A tryptophan, last residue but one in the target chain, sits among the nonpolar side chains of this binding site. The target is a response regulator from uncultured Acetatifactor sp., possibly a single domain of it, and the binder is an 83-residue minibinder. Every structure and binding outcome here is computed, not measured.

Target: MYDFAKEIIRGNSMYNIGICDDGKNTCAAIEEMILQYAEKNKFRMDIQVWYAGEELCQYLEQGGHLDILFLDIELIKLTGIEVGDFIRNGMENRGMQIIYISGHSAYAQKLWC

Starting binder: MSKKESFADVLFRYVFSGRPVIMVAYKKDSGEIVGIIAVIEGPNSKYPKPPLNPEDVEETLKDYKFVEENEDEEFIYKVYEPK

Co-folded model of the target and the binder:
């Protein structure tokens, strides 16, 4: 556990991870899962969260970098599919790993725990 | 003998391998779909977009084959890869 924390403190994350979901509780659950996984496996991860697809796209347009993106497909205004299309086709970013997520039912948030 | 991994272990194994998969999570007691996770868009992936709703899962998976199943106390996670 604490050995991983020492590696995290080097000043740069090894992976830049984004989470985009309009549910604040869902974002928090996904972030906690990622942090626990990183601690267990000694990965360095920097996590950023957006609650709207438009805000994420603005970050990316301004030169923001992500290695891995957890992307809810049921975003309200700009859907996750549209965000993914923007990344792949608009920005021609083929290197970012996109993980599309969709939660269905009252139990969906527990999936991340 | 099947091996049991945590949900995060299975998910990140595919994320880091770059293998395009769809994971479908089911509630054990009801069989209801609780989540769909698509690790589809690797660096060179051209596979279909993930299903938006549980009712689309069966049709989407016709282009996929079962890979493995994992579980915890509440959920079963089935992993599929493109044919």
């Amino acid at each position: 556990m604490y050995d991983f924390a020492k590696e995290i403190i080097r000043g740069n994350s090894m992976y830049n991870i984004g989470i985009c979901d309009d549910g604040k509780n869902t974002c928090a659950a996904i972030e906690e899962m990622i942090l626990q996984y990183a601690e267990k496996n000694k990965f360095r991860m920097d996590i950023q969260v957006w609650y709207a697809g438009e805000e994420l796209c603005q970050y990316l347009e301004q030169g923001g970098h992500l290695d891995i993106l957890f992307l809810d497909i049921e975003l309200i205004k700009l859907t996750g599919i549209e965000v993914g299309d923007f990344i792949r086709n608009g920005m021609e970013n083929r290197g970012m790993q996109i993980i599309y997520i969709s939660g269905h039912s009252a139990y969906a948030q527990k999936l991340w725990c | 003998m099947s091996k049991k991994e945590s949900f995060a272990d299975v998910l990140f194994r595919y994320v880091f391998s770059g293998r395009p998969v769809i994971m479908v999570a089911y509630k054990k007691d009801s069989g209801e779909i609780v989540g769909i996770i698509a690790v589809i868009e690797g660096p060179n992936s051209k596979y279909p977009k993930p299903p938006l709703n549980p009712e689309d899962v069966e049709e989407t998976l016709k282009d996929y084959k079962f890979v493995e199943e994992n579980e915890d106390e509440e959920f079963i996670y089935k992993v599929y890869e493109p044919k």

Each variant is compared with the parent, the best design so far. Edited residues belong to the binder, and the partners they touch belong to the target.

## Variant 1

Binder Ala8, in the first helix, touches target Met33 and Tyr37. Ala25, in the first strand, meets Leu111, and loop residue Glu74 forms a salt bridge with Lys110. Which direction does binding move with Ala8Ser/Ala25Leu/Glu74Asp?

Prediction: Downward. Leu25 and Asp74 keep their partners, but Ser8 loses Tyr37. A hydroxyl may suit this greasy patch poorly.

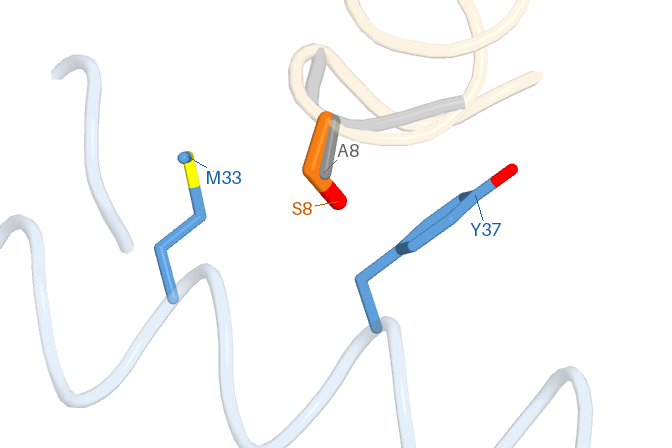
Ala8Ser beside target Met33 and Tyr37, with the old side chain gray, the new one orange and target residues blue. Here and below, any dashes link polar atoms that lie close in one sampled model; the text follows the consensus of the predictions, so the two can differ.

## Variant 2

In the binder's second strand, Val34 touches target Tyr107 and hydrogen-bonds to the His104 backbone, Gly35 skims Ser102, and Ile37 rests against Ile101. Does Val34His/Gly35Phe/Ile37Tyr make the binder stick better?

Prediction: No, binding worsens. The binder shifts, His34 loses its hold and Tyr37 only grazes the target. The added rings probably crowd the closely paired backbones.

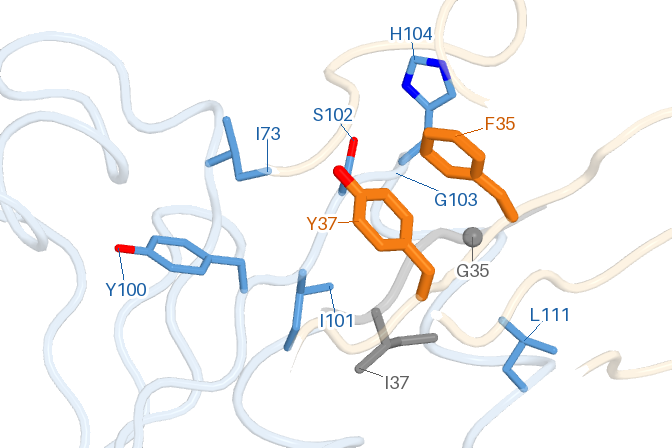
Ile37Tyr and Gly35Phe with the target stretch from Tyr100 to His104.

## Variant 3

Binder Ile37 touches target Ile101, loop residue Gly42 brushes Arg88 and Arg94, and Glu74 pairs with Lys110. Is binding increased, decreased or unchanged by Ile37Gly/Gly42Gln/Glu74Trp?

Prediction: Decreased. Gly37 hardly reaches Ile101, Gln42 adds nothing firm and Trp74 forfeits the salt bridge. Lost packing and lost charge pairing could both contribute.

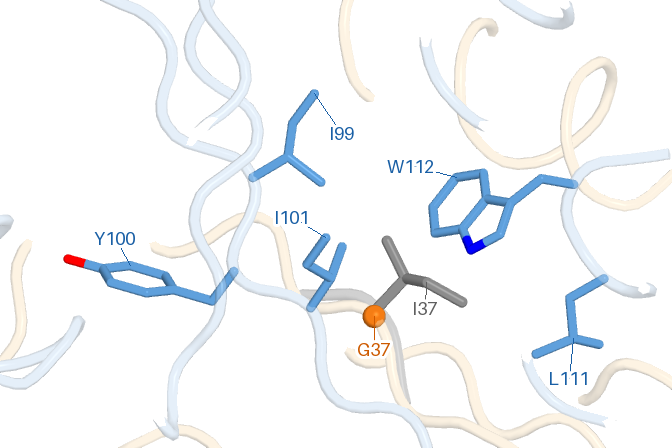
Ile37Gly near target Tyr100 and Ile101.

## Variant 4

Binder Phe12, in the first helix, contacts target Ile34, Tyr37 and Phe70. Ala38 makes a backbone hydrogen bond to Tyr100, and loop residue Asn53 grazes His104. Will the target be bound less tightly after Phe12Leu/Ala38Leu/Asn53Ile?

Prediction: No, about equally tightly. Leu12 keeps those partners and adds Met33, so leucine seems an adequate hydrophobic substitute. Leu38 loses the hydrogen bond, and Ile53 finds no steady partner.

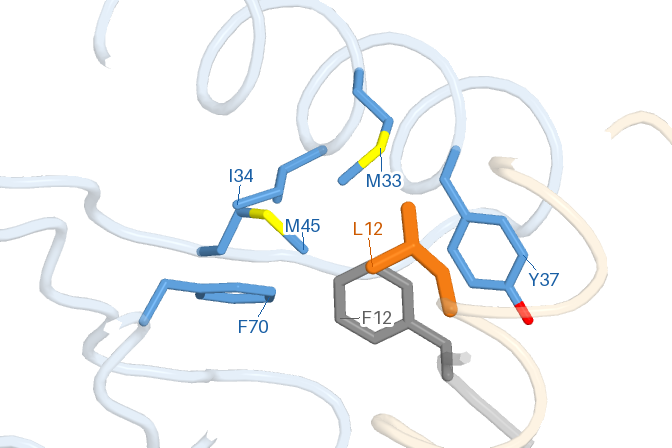
Phe12Leu among target Met33, Ile34, Tyr37 and Phe70.

## Variant 5

Binder strand residues Lys27 and Val34 both touch target Tyr107. Val34 also bonds to the His104 backbone, while Pro54, in the second helix, leans on that histidine. What does Lys27Pro/Val34Leu/Pro54Lys do to target engagement?

Prediction: Probably weaker engagement. Pro27 and Leu34 still reach Tyr107, but the backbone bond goes and Lys54 disengages. Loosening around His104 is a plausible cause, as is proline's poor fit in strands.

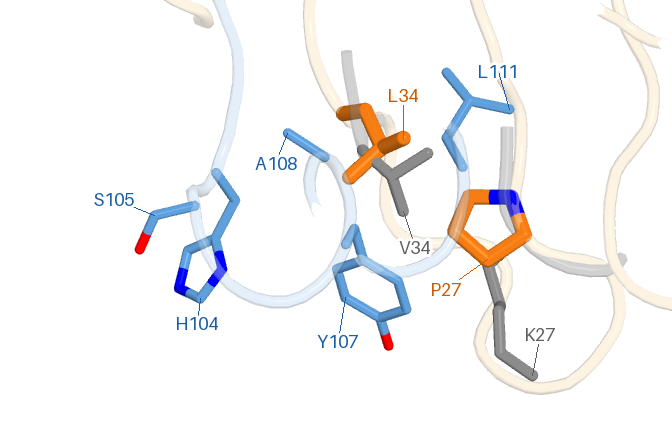
Val34Leu and Lys27Pro near target His104 and Tyr107.

## Variant 6

Binder Val15, in the first helix, touches target Ile68 and Ile99. Gly42 lies near Arg88, and Tyr77, in the fourth strand, meets Leu111. Does Val15Asn/Gly42Gln/Tyr77Trp make the binder stickier?

Prediction: No, about equally sticky. Asn15 stays against both isoleucines and hydrogen-bonds to Gln97, which may compensate for placing an amide there. Neither Gln42 nor Trp77 holds a steady contact.

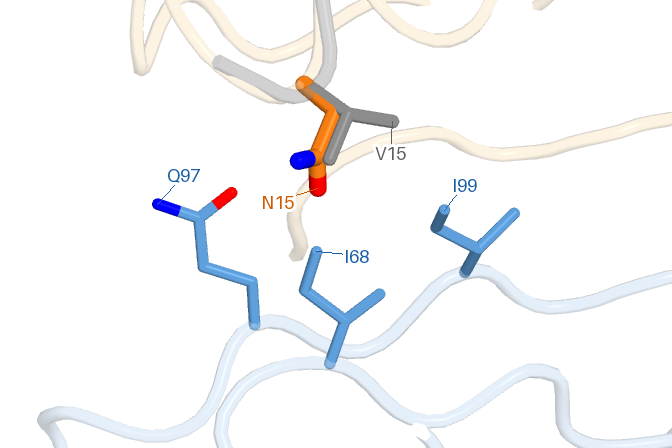
Val15Asn with target Ile68, Gln97 and Ile99.

## Variant 7

In a binder loop, Lys49 skims target Ile81 and Leu52 touches Ile73. Phe75, in the fourth strand, spans Tyr107, Lys110 and Leu111. Which way does binding move with Lys49Gly/Leu52Tyr/Phe75Leu?

Prediction: Downward. Gly49 grazes Tyr100, Tyr52 trades Ile73 for Ile81, and Leu75 loses Lys110. Binder Val34 also drops its bond to His104, suggesting that the disturbance spreads beyond the edits.

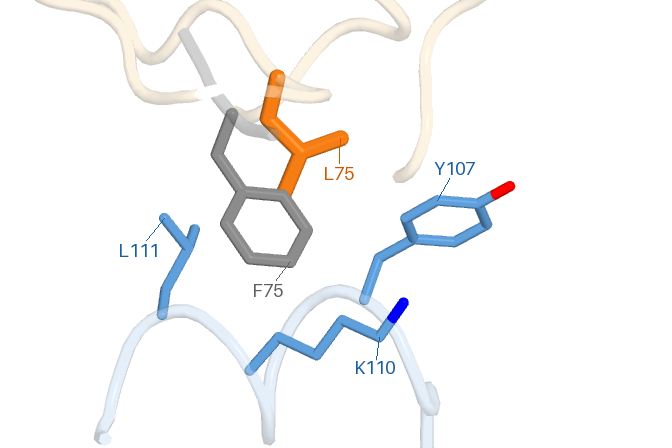
Phe75Leu against target Tyr107, Lys110 and Leu111.

## Variant 8

Binder Ile36 and Ala38 pair with the backbone of target Ser102 and Tyr100, respectively. Ile36 also touches His104, and loop residue Pro51 brushes Ile73. In your view, does Ile36Met/Ala38Asn/Pro51Ser improve binding?

Prediction: No, it makes binding worse. Both backbone bonds survive, but Met36 loses His104 and Ser51 has no steady partner. Binder Phe7 and Ala25 slip off Leu111, which may matter, though the contacts single out no edit.

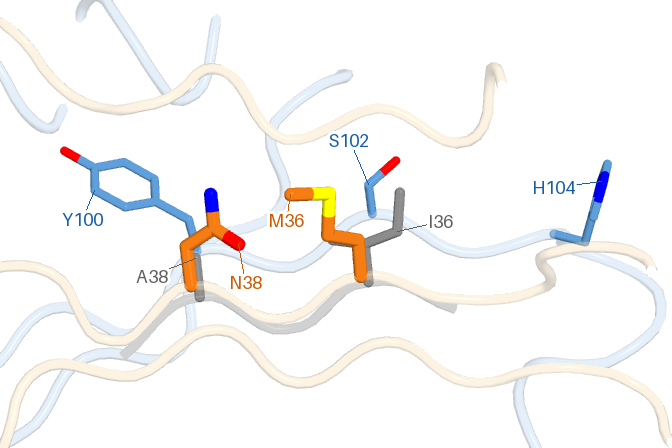
Ile36Met and Ala38Asn beside target Tyr100, Ser102 and His104.

## Variant 9

Binder Phe12 lies against target Ile34, Tyr37 and Phe70, Ile36 meets Ser102 and His104, and Lys49 skims Ile81. Would you class binding after Phe12Thr/Ile36Tyr/Lys49His as increased, decreased or unchanged?

Prediction: Decreased. Tyr36 keeps the Ser102 bond and His49 settles against Ile81, but Thr12 reaches only Met33. Binder Asp9 also loses its salt bridge to Lys40. Threonine is probably too small and polar for a space that leucine can fill.

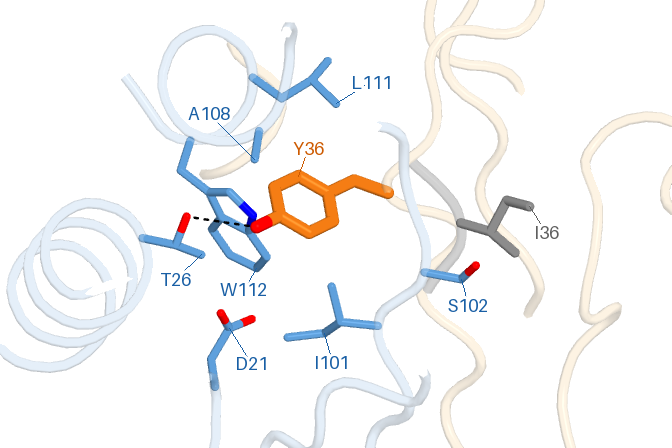
Ile36Tyr with target Ile101, Ser102, Leu111 and Trp112.

## Variant 10

Binder Ile36 and Ala38 bond to target Ser102 and Tyr100, while loop residue Pro43 lightly meets Arg94. Is the target held less tightly after Ile36Met/Ala38Phe/Pro43Glu?

Prediction: No, about equally tightly. Met36 keeps its backbone bond, Phe38 loses its own, and Glu43 forms no salt bridge with Arg94. As in variant 4, the bond at position 38 appears dispensable.

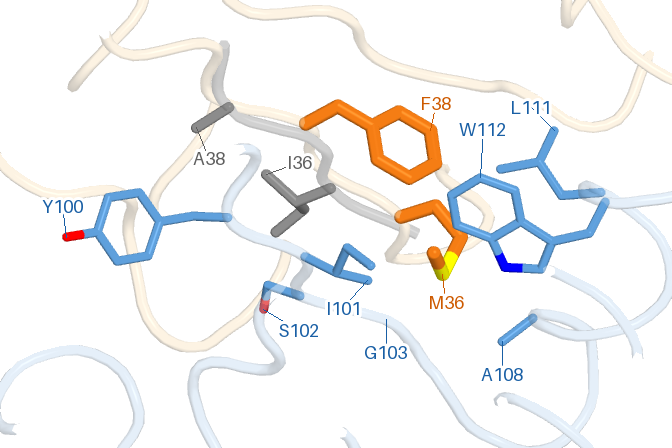
Ile36Met and Ala38Phe along target Tyr100, Ile101 and Ser102.

## Variant 11

Binder Leu11, in the first helix, touches target Phe70. Ala38 bonds to Tyr100, and Pro43 brushes Arg94. What consequence do you expect from Leu11Tyr/Ala38Val/Pro43Ser?

Prediction: Probably much weaker engagement. Val38 loses its bond and Ser43 stays peripheral. Tyr11 adds Ile99 and Trp112, yet binder Ala8, Val15 and Phe16 lose Tyr37, Ile68 and Tyr15, respectively. The larger, hydroxyl-bearing ring may wedge the helix out of its seat.

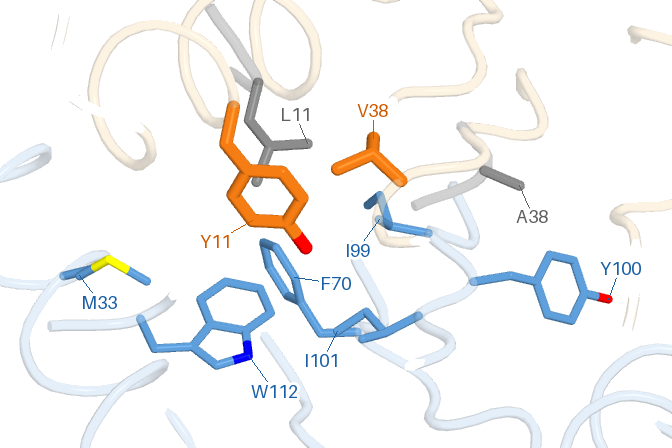
Leu11Tyr and Ala38Val with target Phe70, Ile99, Tyr100 and Trp112.

## Variant 12

Binder Phe16, in the first helix, sits among target Tyr15, Tyr37 and Phe43. Ala38 bonds to Tyr100, and loop residue Glu41 grazes Arg88 and Gln97. Is the binder stickier with Phe16Lys/Ala38Pro/Glu41Leu?

Prediction: No, far less sticky. Pro38 retains a backbone bond and Leu41 touches Gln97, but Lys16 merely skims Tyr37. A charged chain likely cannot replace a ring in this aromatic cluster, and proline may also strain the strand.

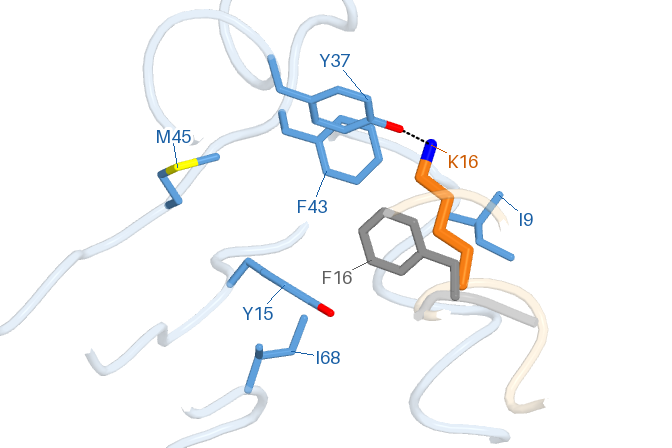
Phe16Lys near target Tyr15, Tyr37 and Phe43.

## Variant 13

Binder Phe7, in the first helix, contacts target Met33, Leu111 and Trp112. Glu41 and Gly42 both graze Arg88. In which direction does Phe7Tyr/Glu41Leu/Gly42Val move binding?

Prediction: Downward. Tyr7 keeps Leu111 and Trp112 but loses Met33, Leu41 has no steady partner, and Val42 gains Tyr100. The added hydroxyl may be unwelcome in a nonpolar pocket, or the loop may miss its flexible glycine.

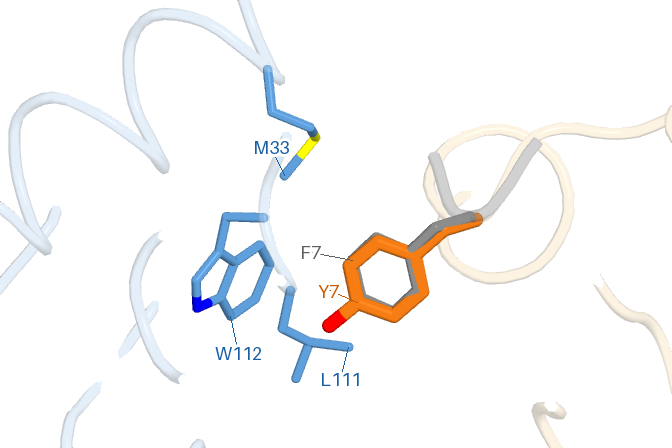
Phe7Tyr among target Met33, Leu111 and Trp112.

## Variant 14

Binder Ile40, ending the second strand, only brushes target Ile98. Glu41 lies near Arg88 and Gln97, and Asn53 near His104. Would Ile40Asp/Glu41Asp/Asn53Lys help the binder stick?

Prediction: Yes, it improves binding. Asp40 forms a salt bridge with Arg88, bonds to the Ile98 backbone and nestles against Ile98 and Tyr100. Asp41 and Lys53 make little contact, so the charge pair and extended strand pairing are the likeliest explanation, though no variant separates these edits. All three carry forward into the new parent.

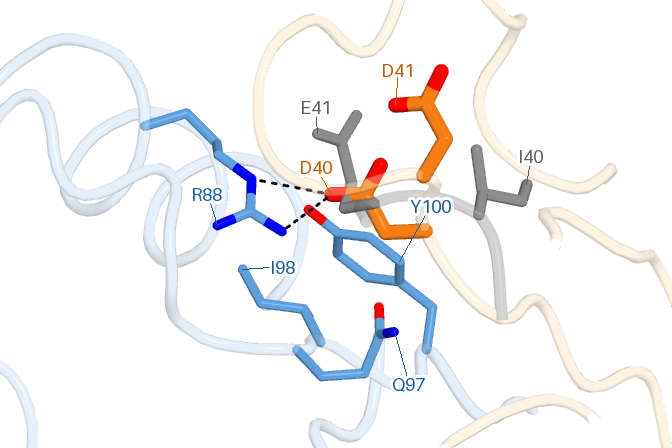
Ile40Asp and Glu41Asp near target Arg88, Gln97, Ile98 and Tyr100.

## Variant 15

In this parent, binder Ile36 meets target Ser102 and His104, Asp41 has no steady partner, and Glu74 pairs with Lys110. Does Ile36Met/Asp41Pro/Glu74Asp leave binding increased, decreased or unchanged?

Prediction: Essentially unchanged. Met36 loses His104 but keeps the Ser102 bond, Pro41 only skims the surface, and Asp74 preserves the salt bridge. Either acid seems to serve at position 74, which points toward the other edits in variant 1.

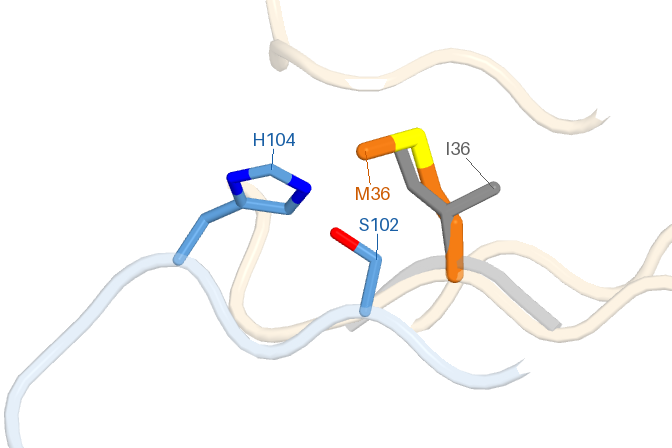
Ile36Met beside target Ser102 and His104.

## Variant 16

Binder Asp9, in the first helix, pairs with target Lys40, and Phe16 occupies the aromatic cluster. Leu52 touches Ile73 and makes a backbone hydrogen bond to His104. Will binding be looser after Asp9Phe/Phe16Arg/Leu52Val?

Prediction: Yes, looser. Phe9 trades the salt bridge for Tyr37, Arg16 leaves the cluster for target Phe4, and Val52 loses Ile73 while bonding to Ser102 instead of His104. As with lysine, a positive charge at position 16 is a likely contributor.

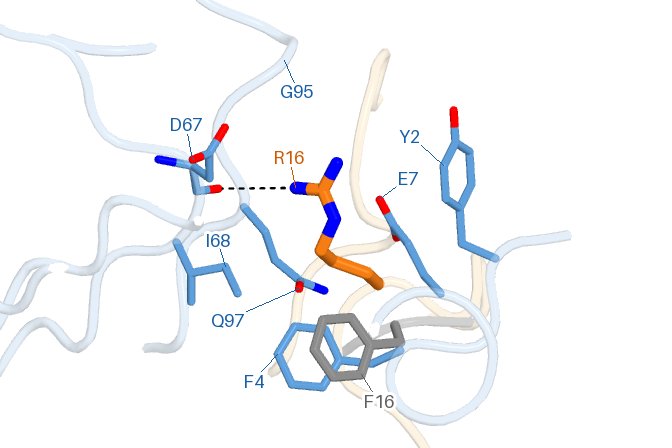
Phe16Arg with target Phe4, Ile68 and Gln97.

## Variant 17

Binder Phe7 contacts target Met33, Leu111 and Trp112. Gly35 lies close to Ser102, Gly103, His104 and Leu111, and Pro51 has no steady partner. What follows for target engagement from Phe7Leu/Gly35Ala/Pro51Ser?

Prediction: Probably stronger engagement. Leu7 gives up Met33 but keeps Leu111 and Trp112, Ala35 touches only lightly, and Ser51 stays free. Binder Leu11 gains Ile99 and Trp112, and Glu32 hydrogen-bonds to Tyr107. A smaller residue at position 7 may let the helix settle, while alanine may steady the strand, but no edit earns the credit alone. All three are kept.

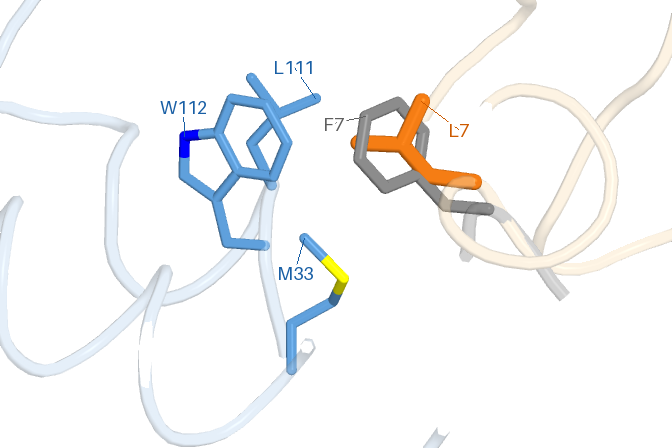
Phe7Leu among target Met33, Leu111 and Trp112.

## What the target wants

The best design overall is variant 17, which carries Phe7Leu/Gly35Ala/Ile40Asp/Glu41Asp/Pro51Ser/Asn53Lys. It is predicted to bind better than the starting binder, with a confidently modelled interface.

Final binder: MSKKESLADVLFRYVFSGRPVIMVAYKKDSGEIVAIIAVDDGPNSKYPKPSLKPEDVEETLKDYKFVEENEDEEFIYKVYEPK

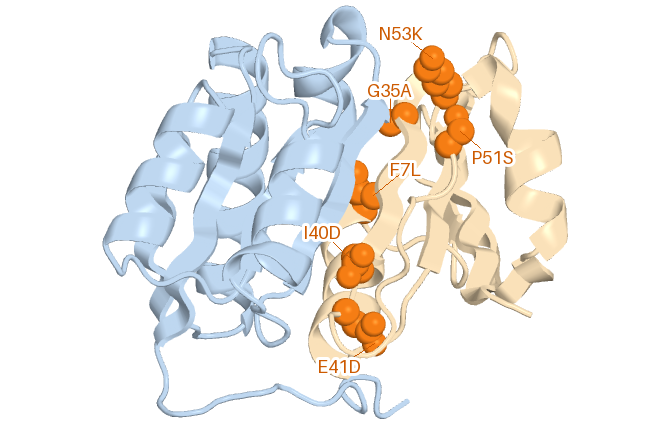
The final complex, with the target pale blue, the binder pale orange and side chains that differ from the start as orange spheres.

Because the edits come in groups, lessons about single positions are inferences. The predictions favor a nonpolar face on the binder's first helix: Leu7 and Leu11 against target Trp112, a small Ala8, phenylalanine or leucine at 12 near target Phe70, and Phe16 in the cluster of target Tyr15, Tyr37 and Phe43. They disfavor tyrosine at 7 or 11, threonine at 12 and a positive charge at 16.

Along the second strand, they favor backbone pairing with the target from Ile98 to His104, with Val34, a small residue at 35, isoleucine or methionine at 36, and Ile37. Nearby, binder Leu52 covers target Ile73, and Phe75 covers target Tyr107 and Leu111. Around this core, the predictions favor acids facing the target's positive charges: Asp9 for Lys40, Asp40 for Arg88, and glutamate or aspartate at 74 for Lys110. They argue against crowding positions 34, 35 and 37 with rings, or stripping the side chain from 37.